Client: The target is a bacterial polymer-forming cytoskeletal protein: MAALLSKIEVHCPECGHAQMESENFLSTVCRSCSFYFKSSLAAGGDKKRVKRAMIMKRELACADCGAVQLVAEEAQSSSCLECGRHLELGHREIRGEHLGNLSLEGELLIGPKGNFGGAKGRAARIVLQGRASGFLVGAEWLRVEGQSKIRSGAKGGQLVVQDGASLESGDLLQFDSGEILGELRCGTARFAGALRVGPQGRIVAEKIYFGNLTVETGGRVACFGETHPSVIEAEAEAGRSPEKMRDAVSIRAETN

The starting binder is: MSSADDEFIKAFFEFAQLMSQQGVNVGFVIEADEDGPEIYIVNNENPEEFARRFLEYLKERKR

Here is the predicted structure of the unmutated complex.
Amino acid sequence: MAALLSKIEVHCPECGHAQMESENFLSTVCRSCSFYFKSSLAAGGDKKRVKRAMIMKRELACADCGAVQLVAEEAQSSSCLECGRHLELGHREIRGEHLGNLSLEGELLIGPKGNFGGAKGRAARIVLQGRASGFLVGAEWLRVEGQSKIRSGAKGGQLVVQDGASLESGDLLQFDSGEILGELRCGTARFAGALRVGPQGRIVAEKIYFGNLTVETGGRVACFGETHPSVIEAEAEAGRSPEKMRDAVSIRAETN
Amino acid sequence: MSSADDEFIKAFFEFAQLMSQQGVNVGFVIEADEDGPEIYIVNNENPEEFARRFLEYLKERKR
């Protein structure tokens, strides 16, 4: 017979983090601060602490079907309400200065005021709105949603720079594919497969490598080679003036 | 958007890489409009010659 043990919400007596435990648990470790505590300490920690642990909720978009739902902030897993797919919720948010390395199997959000200061930050999925000093690995993807900077470069599956966003990187970018809808400034970028530059997309780079490059109407790519970035910037700016571009040497594909 | 346009860009990057291996540096700006991509040659001492050699490369590539 399966036991019908209910789970209860308990709170870390040290930091207040809420987590679910069997109603008959003997001891556990706080999943937030690693404080070891026994059930007697949780009970002696007063039932007021259980009540204070309000369930904070956040939005989660299903990776398969796109449905948005609210999930408890502390939840480590869930199921999509629309399609039933298991959802991995192991994620971390950086809202300010973060020192030290990170390695996650879920999503890492570096918020607009966030600064990842470790040497290496790895997650399956990275949303970047702020800055990183160290190297970032978005194993599945790295999506830039803010005015962002990465000092040491990045790699992963897909790089996406959203419309209205920008990424400045001071070292190698290496991805399987790319979708540049905003601005990308970098030295060397390598895309094993497809690189797409959208209508508002802008790339300024020293060197770019790709399997296939598509530049949509309105998109722009400036690739500098081994010359100073200031020369590329001046040439890119001149290229925005129709009068200046009129005298430049250019080549088009044959239309026939 | 067309595969011919994508092959044109790819051929240019192939040629630019070959020229770089020979010590010839080139910069470029790609802009796309209704007529497809246009590649402007910049940061090169003789862009007309570079363009001419690329067009020759294109003819040989079609063979």

Consultant: All structures and binding outcomes here are computed predictions, with nothing measured experimentally.

Client: What happens with p.Asp33Glu and p.Gly36Leu in the binder?

Consultant: In this loop, Asp33 hydrogen-bonds to target Thr217 and forms a salt bridge with target Arg252, which also bonds to Gly36's backbone. The candidate ranks far lower, with no reliable binding pose. The turn may need glycine's flexibility or aspartate's shorter reach.

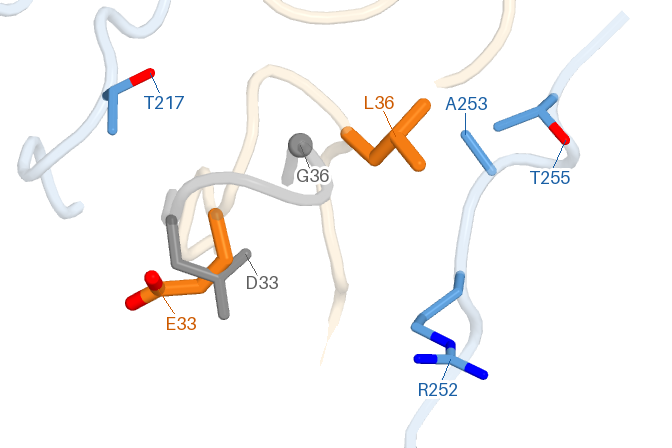
Replacements p.Asp33Glu and p.Gly36Leu near target Thr217 and Arg252, with old side chains gray, new ones orange and target residues blue. These views use one predicted model apiece and draw its polar contacts as dashes; the description keeps to bonds found in a majority of the models.

Client: What about p.Phe12Leu with p.Ala32Met?

Consultant: Phe12, in the first helix, grazes target Ile251. Ala32, in the first strand, rests on target Val215 and pairs backbones with target Gly218. This candidate ranks higher and becomes the parent sequence. Leu12 makes no lasting contact, while Met32 adds packing on target Glu216 and Thr217 and backbone bonding to Gly219. That wider coverage may explain the gain, though neither replacement is isolated.

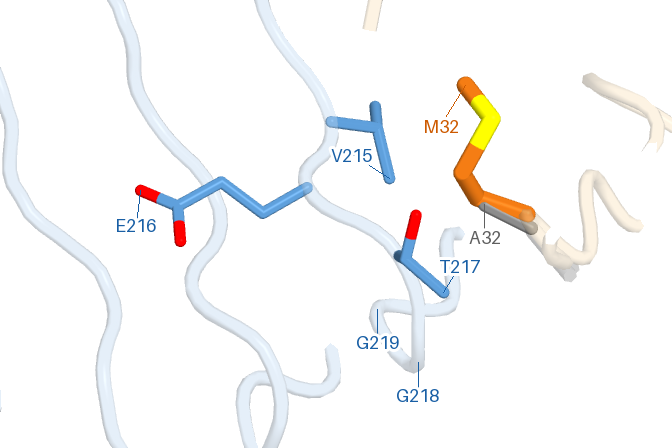
Replacement p.Ala32Met beside target Val215 through Gly219.

Client: And p.Asn25Ser, p.Met32Arg and p.Asn43Ser?

Consultant: Loop residue Asn25 brushes target Phe224 through Glu226, Met32 covers target Val215 through Thr217, and second-strand Asn43 bonds to target Phe224's backbone. Together they rank lower. Arg32 keeps methionine's contacts and adds a hydrogen bond, but neither serine holds the target, and binder Ile41 leaves target Ile251. An extra bond apparently need not offset losses elsewhere.

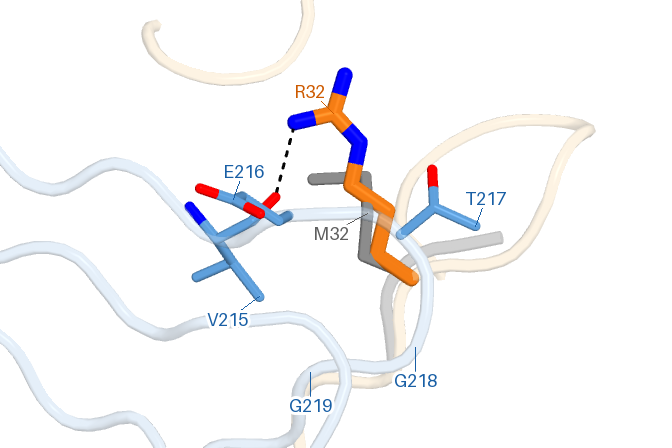
Replacement p.Met32Arg beside target Val215 through Gly219.

Client: How do p.Phe8Met and p.Ala51Val fare?

Consultant: Phe8, in the first helix, lies against target Arg252 and Ala253; Ala51, in the second, meets target Ile251. The pair ranks lower. Val51 adds target Val249, but Met8 keeps only Ala253. Losing the flat ring may matter, as may placing a branched valine in a helix.

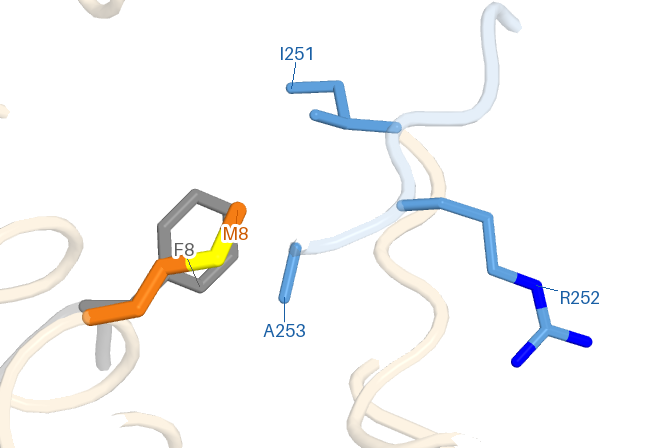
Replacement p.Phe8Met near target Ile251, Arg252 and Ala253.

Client: What of p.Lys10His with p.Phe54Asn?

Consultant: Lys10 skims target Phe210 and Gly211, and Phe54, in the second helix, presses on target Ile251. The result ranks far lower, without a dependable pose. Polar asparagine probably suits that hydrophobic spot poorly.

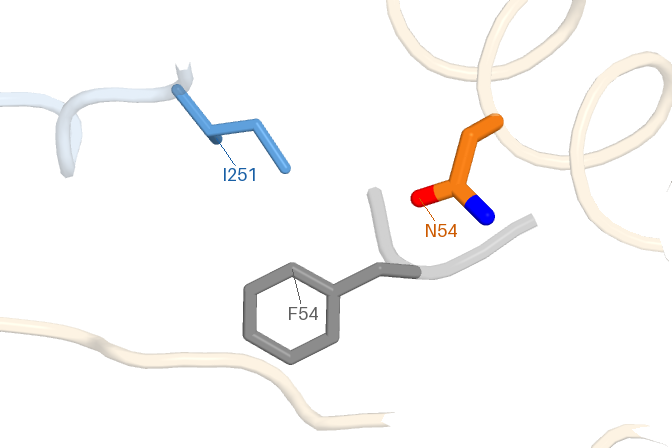
Replacement p.Phe54Asn near target Ile251, overlaid on the parent's pose.

Client: Suppose we combine p.Pro37Ala and p.Phe54Ile?

Consultant: Pro37, in the second strand, lightly touches target Ile251 through Ala253, and Phe54 contacts Ile251. This ranks lower. Both new residues keep those contacts, but binder Ile9 loses target Leu213 and Val215, hinting at a shifted first helix.

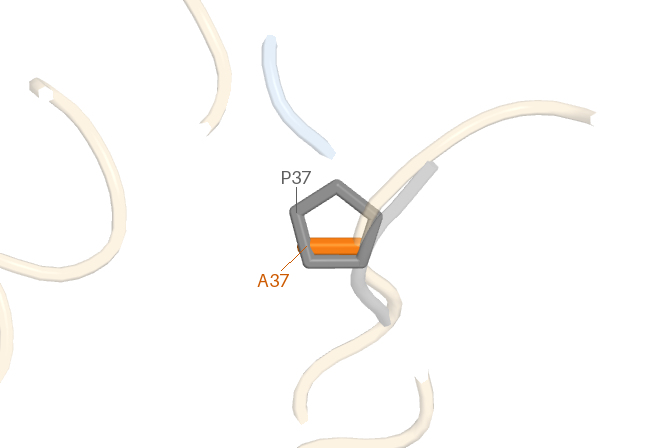
Replacement p.Pro37Ala, with no target residue near enough to draw.

Client: And p.Met32Trp with p.Phe54Gln?

Consultant: Met32 lies along target Val215 through Thr217, and Phe54 against target Ile251. The candidate ranks far lower and has no trustworthy pose. Polarity at 54 is again a suspect, although tryptophan could also crowd position 32.

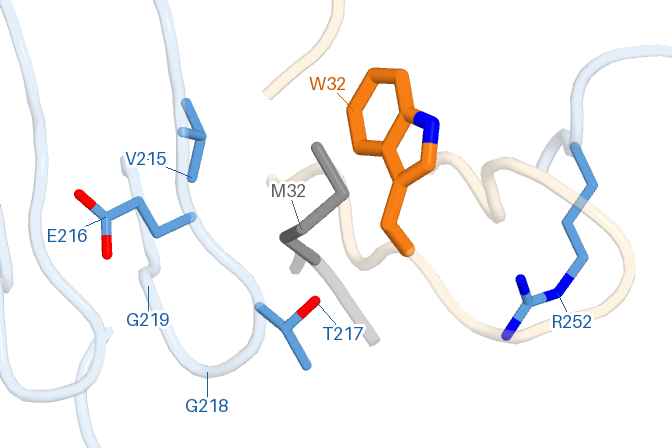
Replacement p.Met32Trp near target Val215 through Gly219 and Arg252, overlaid on the parent's pose.

Client: What do p.Asp6Glu, p.Asn43Gly and p.Leu55Arg do?

Consultant: Asp6, in the first helix, hydrogen-bonds to target Thr214, and Asn43 to target Phe224's backbone. Leu55, in the second helix, leans on target Ile251. The trio ranks higher, so all three enter the parent sequence. The new residues touch only lightly, Arg55 near target Glu254, while binder Phe8 regains target Ile251. Charge attraction might help, but the contacts offer no clear explanation.

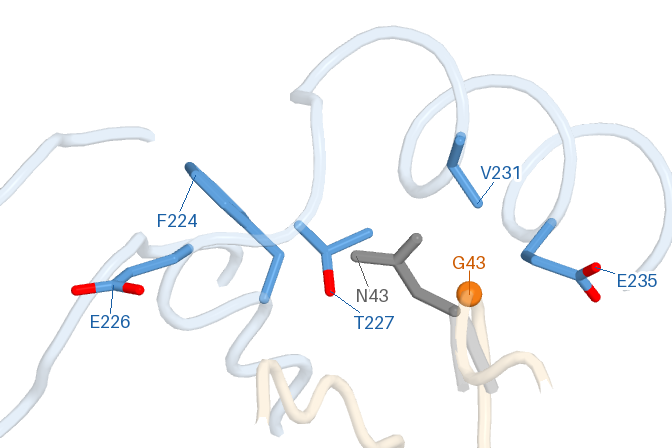
Replacement p.Asn43Gly near target Phe224, Glu226 and Thr227.

Client: How about p.Leu12Phe and p.Gly27Asp?

Consultant: Leu12 has no stable target contact, and first-strand Gly27 just reaches target Cys223 and Phe224. This pair ranks higher and gives the new parent sequence. Restored Phe12 grazes target Ile251, while Asp27 packs on target Phe224 and bonds to Gly225's backbone. It plausibly secures this end of the strand, though Phe12 may contribute.

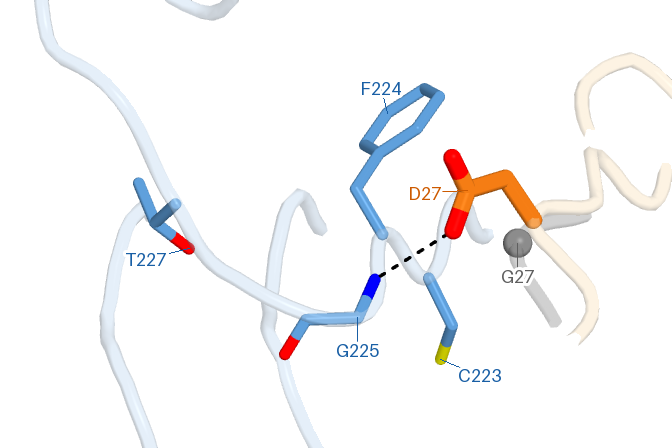
Replacement p.Gly27Asp beside target Cys223, Phe224 and Gly225.

Client: What about p.Phe28Ile, p.Glu38Asp and p.Ile39Arg?

Consultant: Strand residues Phe28 and Ile39 pair backbones with target Cys223 and Ile251, respectively, and Phe28 also packs on its partner. Glu38 hydrogen-bonds to target Ser250 and forms a salt bridge with Arg252. These replacements rank far lower, leaving no credible pose. Altering both pairing strands may disrupt their fit, but no single cause stands out.

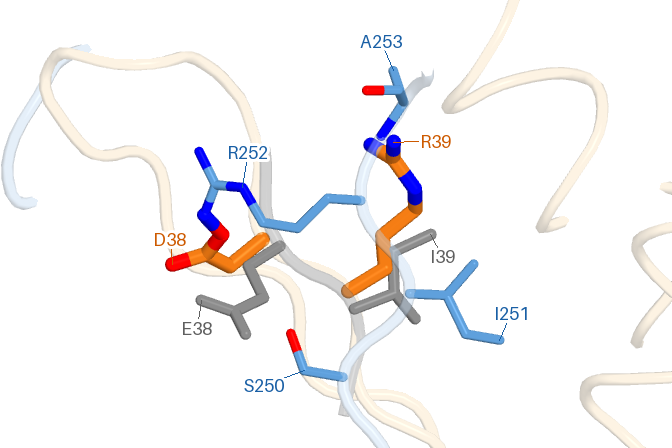
Replacements p.Glu38Asp and p.Ile39Arg near target Ser250 through Ala253.

Client: And p.Gln22Arg with p.Val42Met?

Consultant: Gln22, in the first helix, lacks a regular target partner; second-strand Val42 sits on target Phe224. The candidate ranks about level, and the parent sequence stays. Arg22 finds no partner either, and Met42 switches to target Ala248, apparently an even trade.

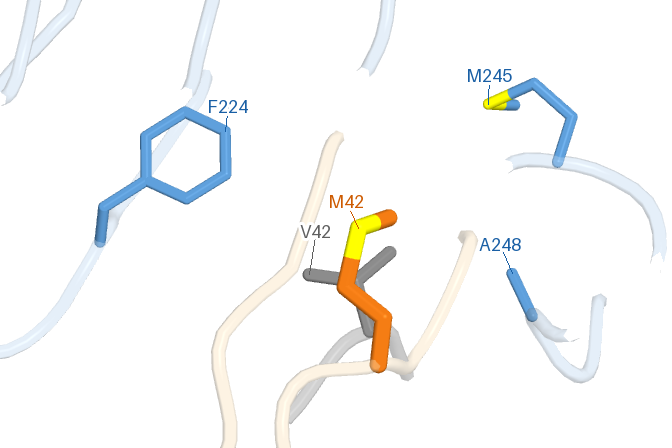
Replacement p.Val42Met among target Phe224, Met245 and Ala248.

Client: What follows from p.Asp27Glu, p.Phe28Pro and p.Ile39Val?

Consultant: Asp27 holds target Phe224 and Gly225, while Phe28 and Ile39 pair with target Cys223 and Ile251. The combination ranks far lower, with no convincing pose. Proline lacks the backbone hydrogen used in strand pairing, making it a likely contributor.

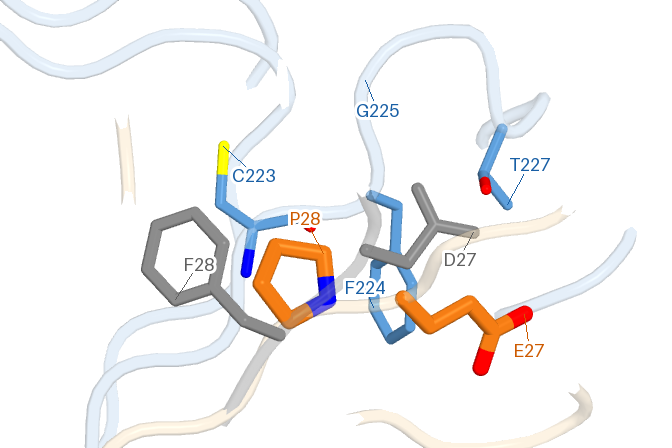
Replacements p.Asp27Glu and p.Phe28Pro near target Cys223 through Gly225.

Client: How do p.Glu31Val and p.Tyr40Ile compare?

Consultant: First-strand Glu31 forms a salt bridge with target Arg220, and second-strand Tyr40 covers target Met245, Ala248 and Ser250. They rank lower. Val31 still touches Arg220 but cannot pair with its charge, and Ile40 only skims its patch. Either loss could be responsible.

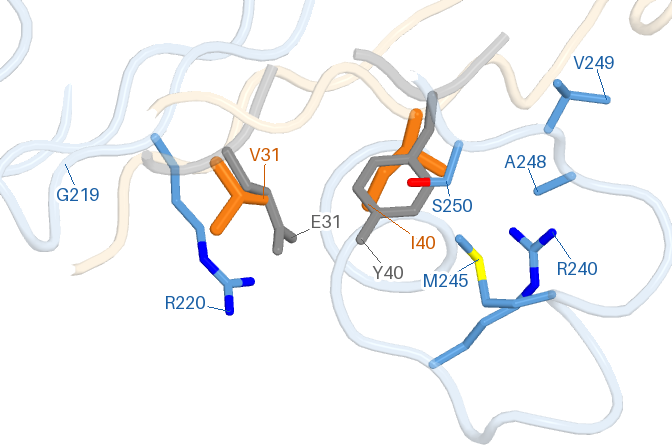
Replacements p.Glu31Val and p.Tyr40Ile near target Arg220, Met245, Ala248 and Ser250.

Client: What about p.Ile9Met and p.Gln17Arg?

Consultant: In the first helix, Ile9 brushes target Leu213 and Val215, and Gln17 target Tyr209. The ranking is essentially unchanged, so neither is kept. Both longer side chains pack more closely on those same residues, suggesting that extra contact here adds little.

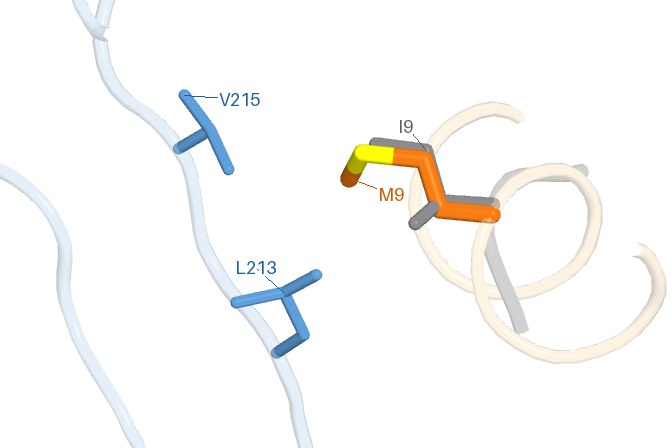
Replacement p.Ile9Met beside target Leu213 and Val215.

Client: And p.Glu6Ile with p.Phe54Trp?

Consultant: Glu6 lightly meets target Asn212 and Leu213, and Phe54 rests on target Ile251. This candidate ranks lower. Those contacts persist, but binder Ala51 loses Ile251, perhaps displaced by the larger ring.

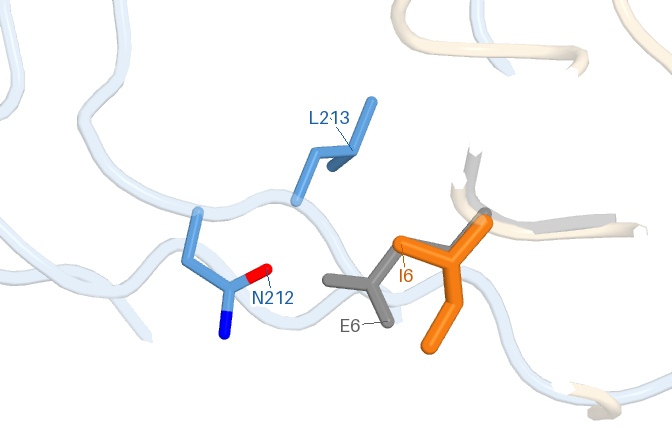
Replacement p.Glu6Ile near target Asn212 and Leu213.

Client: What happens with p.Phe8Val and p.Glu38His?

Consultant: Phe8 spans target Ile251 through Ala253, and Glu38 engages target Ser250 and Arg252. The pair ranks lower. Val8 reaches only Ala253; His38 hydrogen-bonds to Arg252 but loses the salt bridge and Ser250. Reduced coverage and lost charge pairing probably both count.

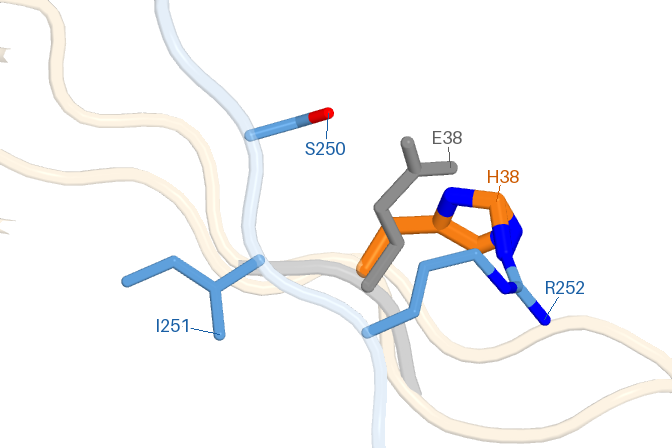
Replacement p.Glu38His beside target Ser250, Ile251 and Arg252.

Client: And p.Phe8Arg with p.Phe28Glu?

Consultant: Phe8 lies on target Ile251 through Ala253, and Phe28 on target Cys223. This ranks far lower, with no reliable pose. Putting charges in place of both rings likely spoils hydrophobic packing, and Arg8 may repel target Arg252.

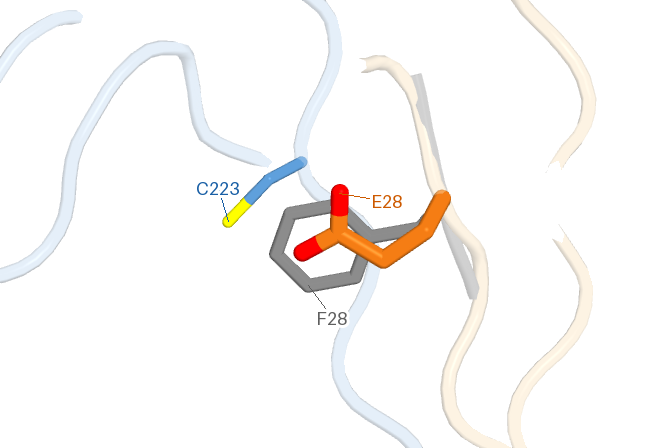
Replacement p.Phe28Glu near target Cys223, overlaid on the parent's pose.

Client: Which design ranks highest overall?

Consultant: The one carrying p.Asp6Glu, p.Gly27Asp, p.Ala32Met, p.Asn43Gly and p.Leu55Arg: MSSADEEFIKAFFEFAQLMSQQGVNVDFVIEMDEDGPEIYIVGNENPEEFARRFREYLKERKR

It ranks far higher than the start, with a confidently predicted interface in which binder Arg55 forms a salt bridge with target Glu254.

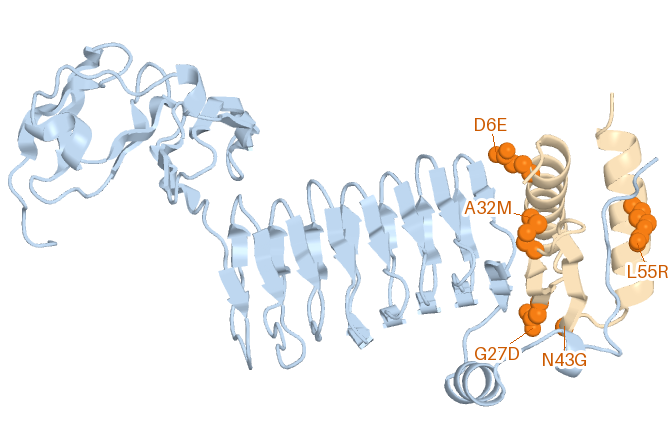
The whole final complex, target pale blue and binder pale orange, with side chains differing from the start as orange spheres.

Client: What does this target want from a binder?

Consultant: The predictions favor two binder strands pairing backbones with the target: residues 28 to 32 along target Gly218 through Cys223, and residues 39 and 41 along target Val249 and Ile251. They favor phenylalanine at binder positions 8, 28 and 54, tyrosine at 40, methionine at 32 and aspartate at 27. Acidic binder residues suit the target's arginines, with Glu31 facing Arg220, and Asp33 and Glu38 facing Arg252.

Candidates rank lower when they lose those rings or salt bridges, and far lower with polar residues at 54, proline in the first strand or an altered Asp33 to Gly36 loop. Since replacements always come in groups, each single-position preference remains an inference.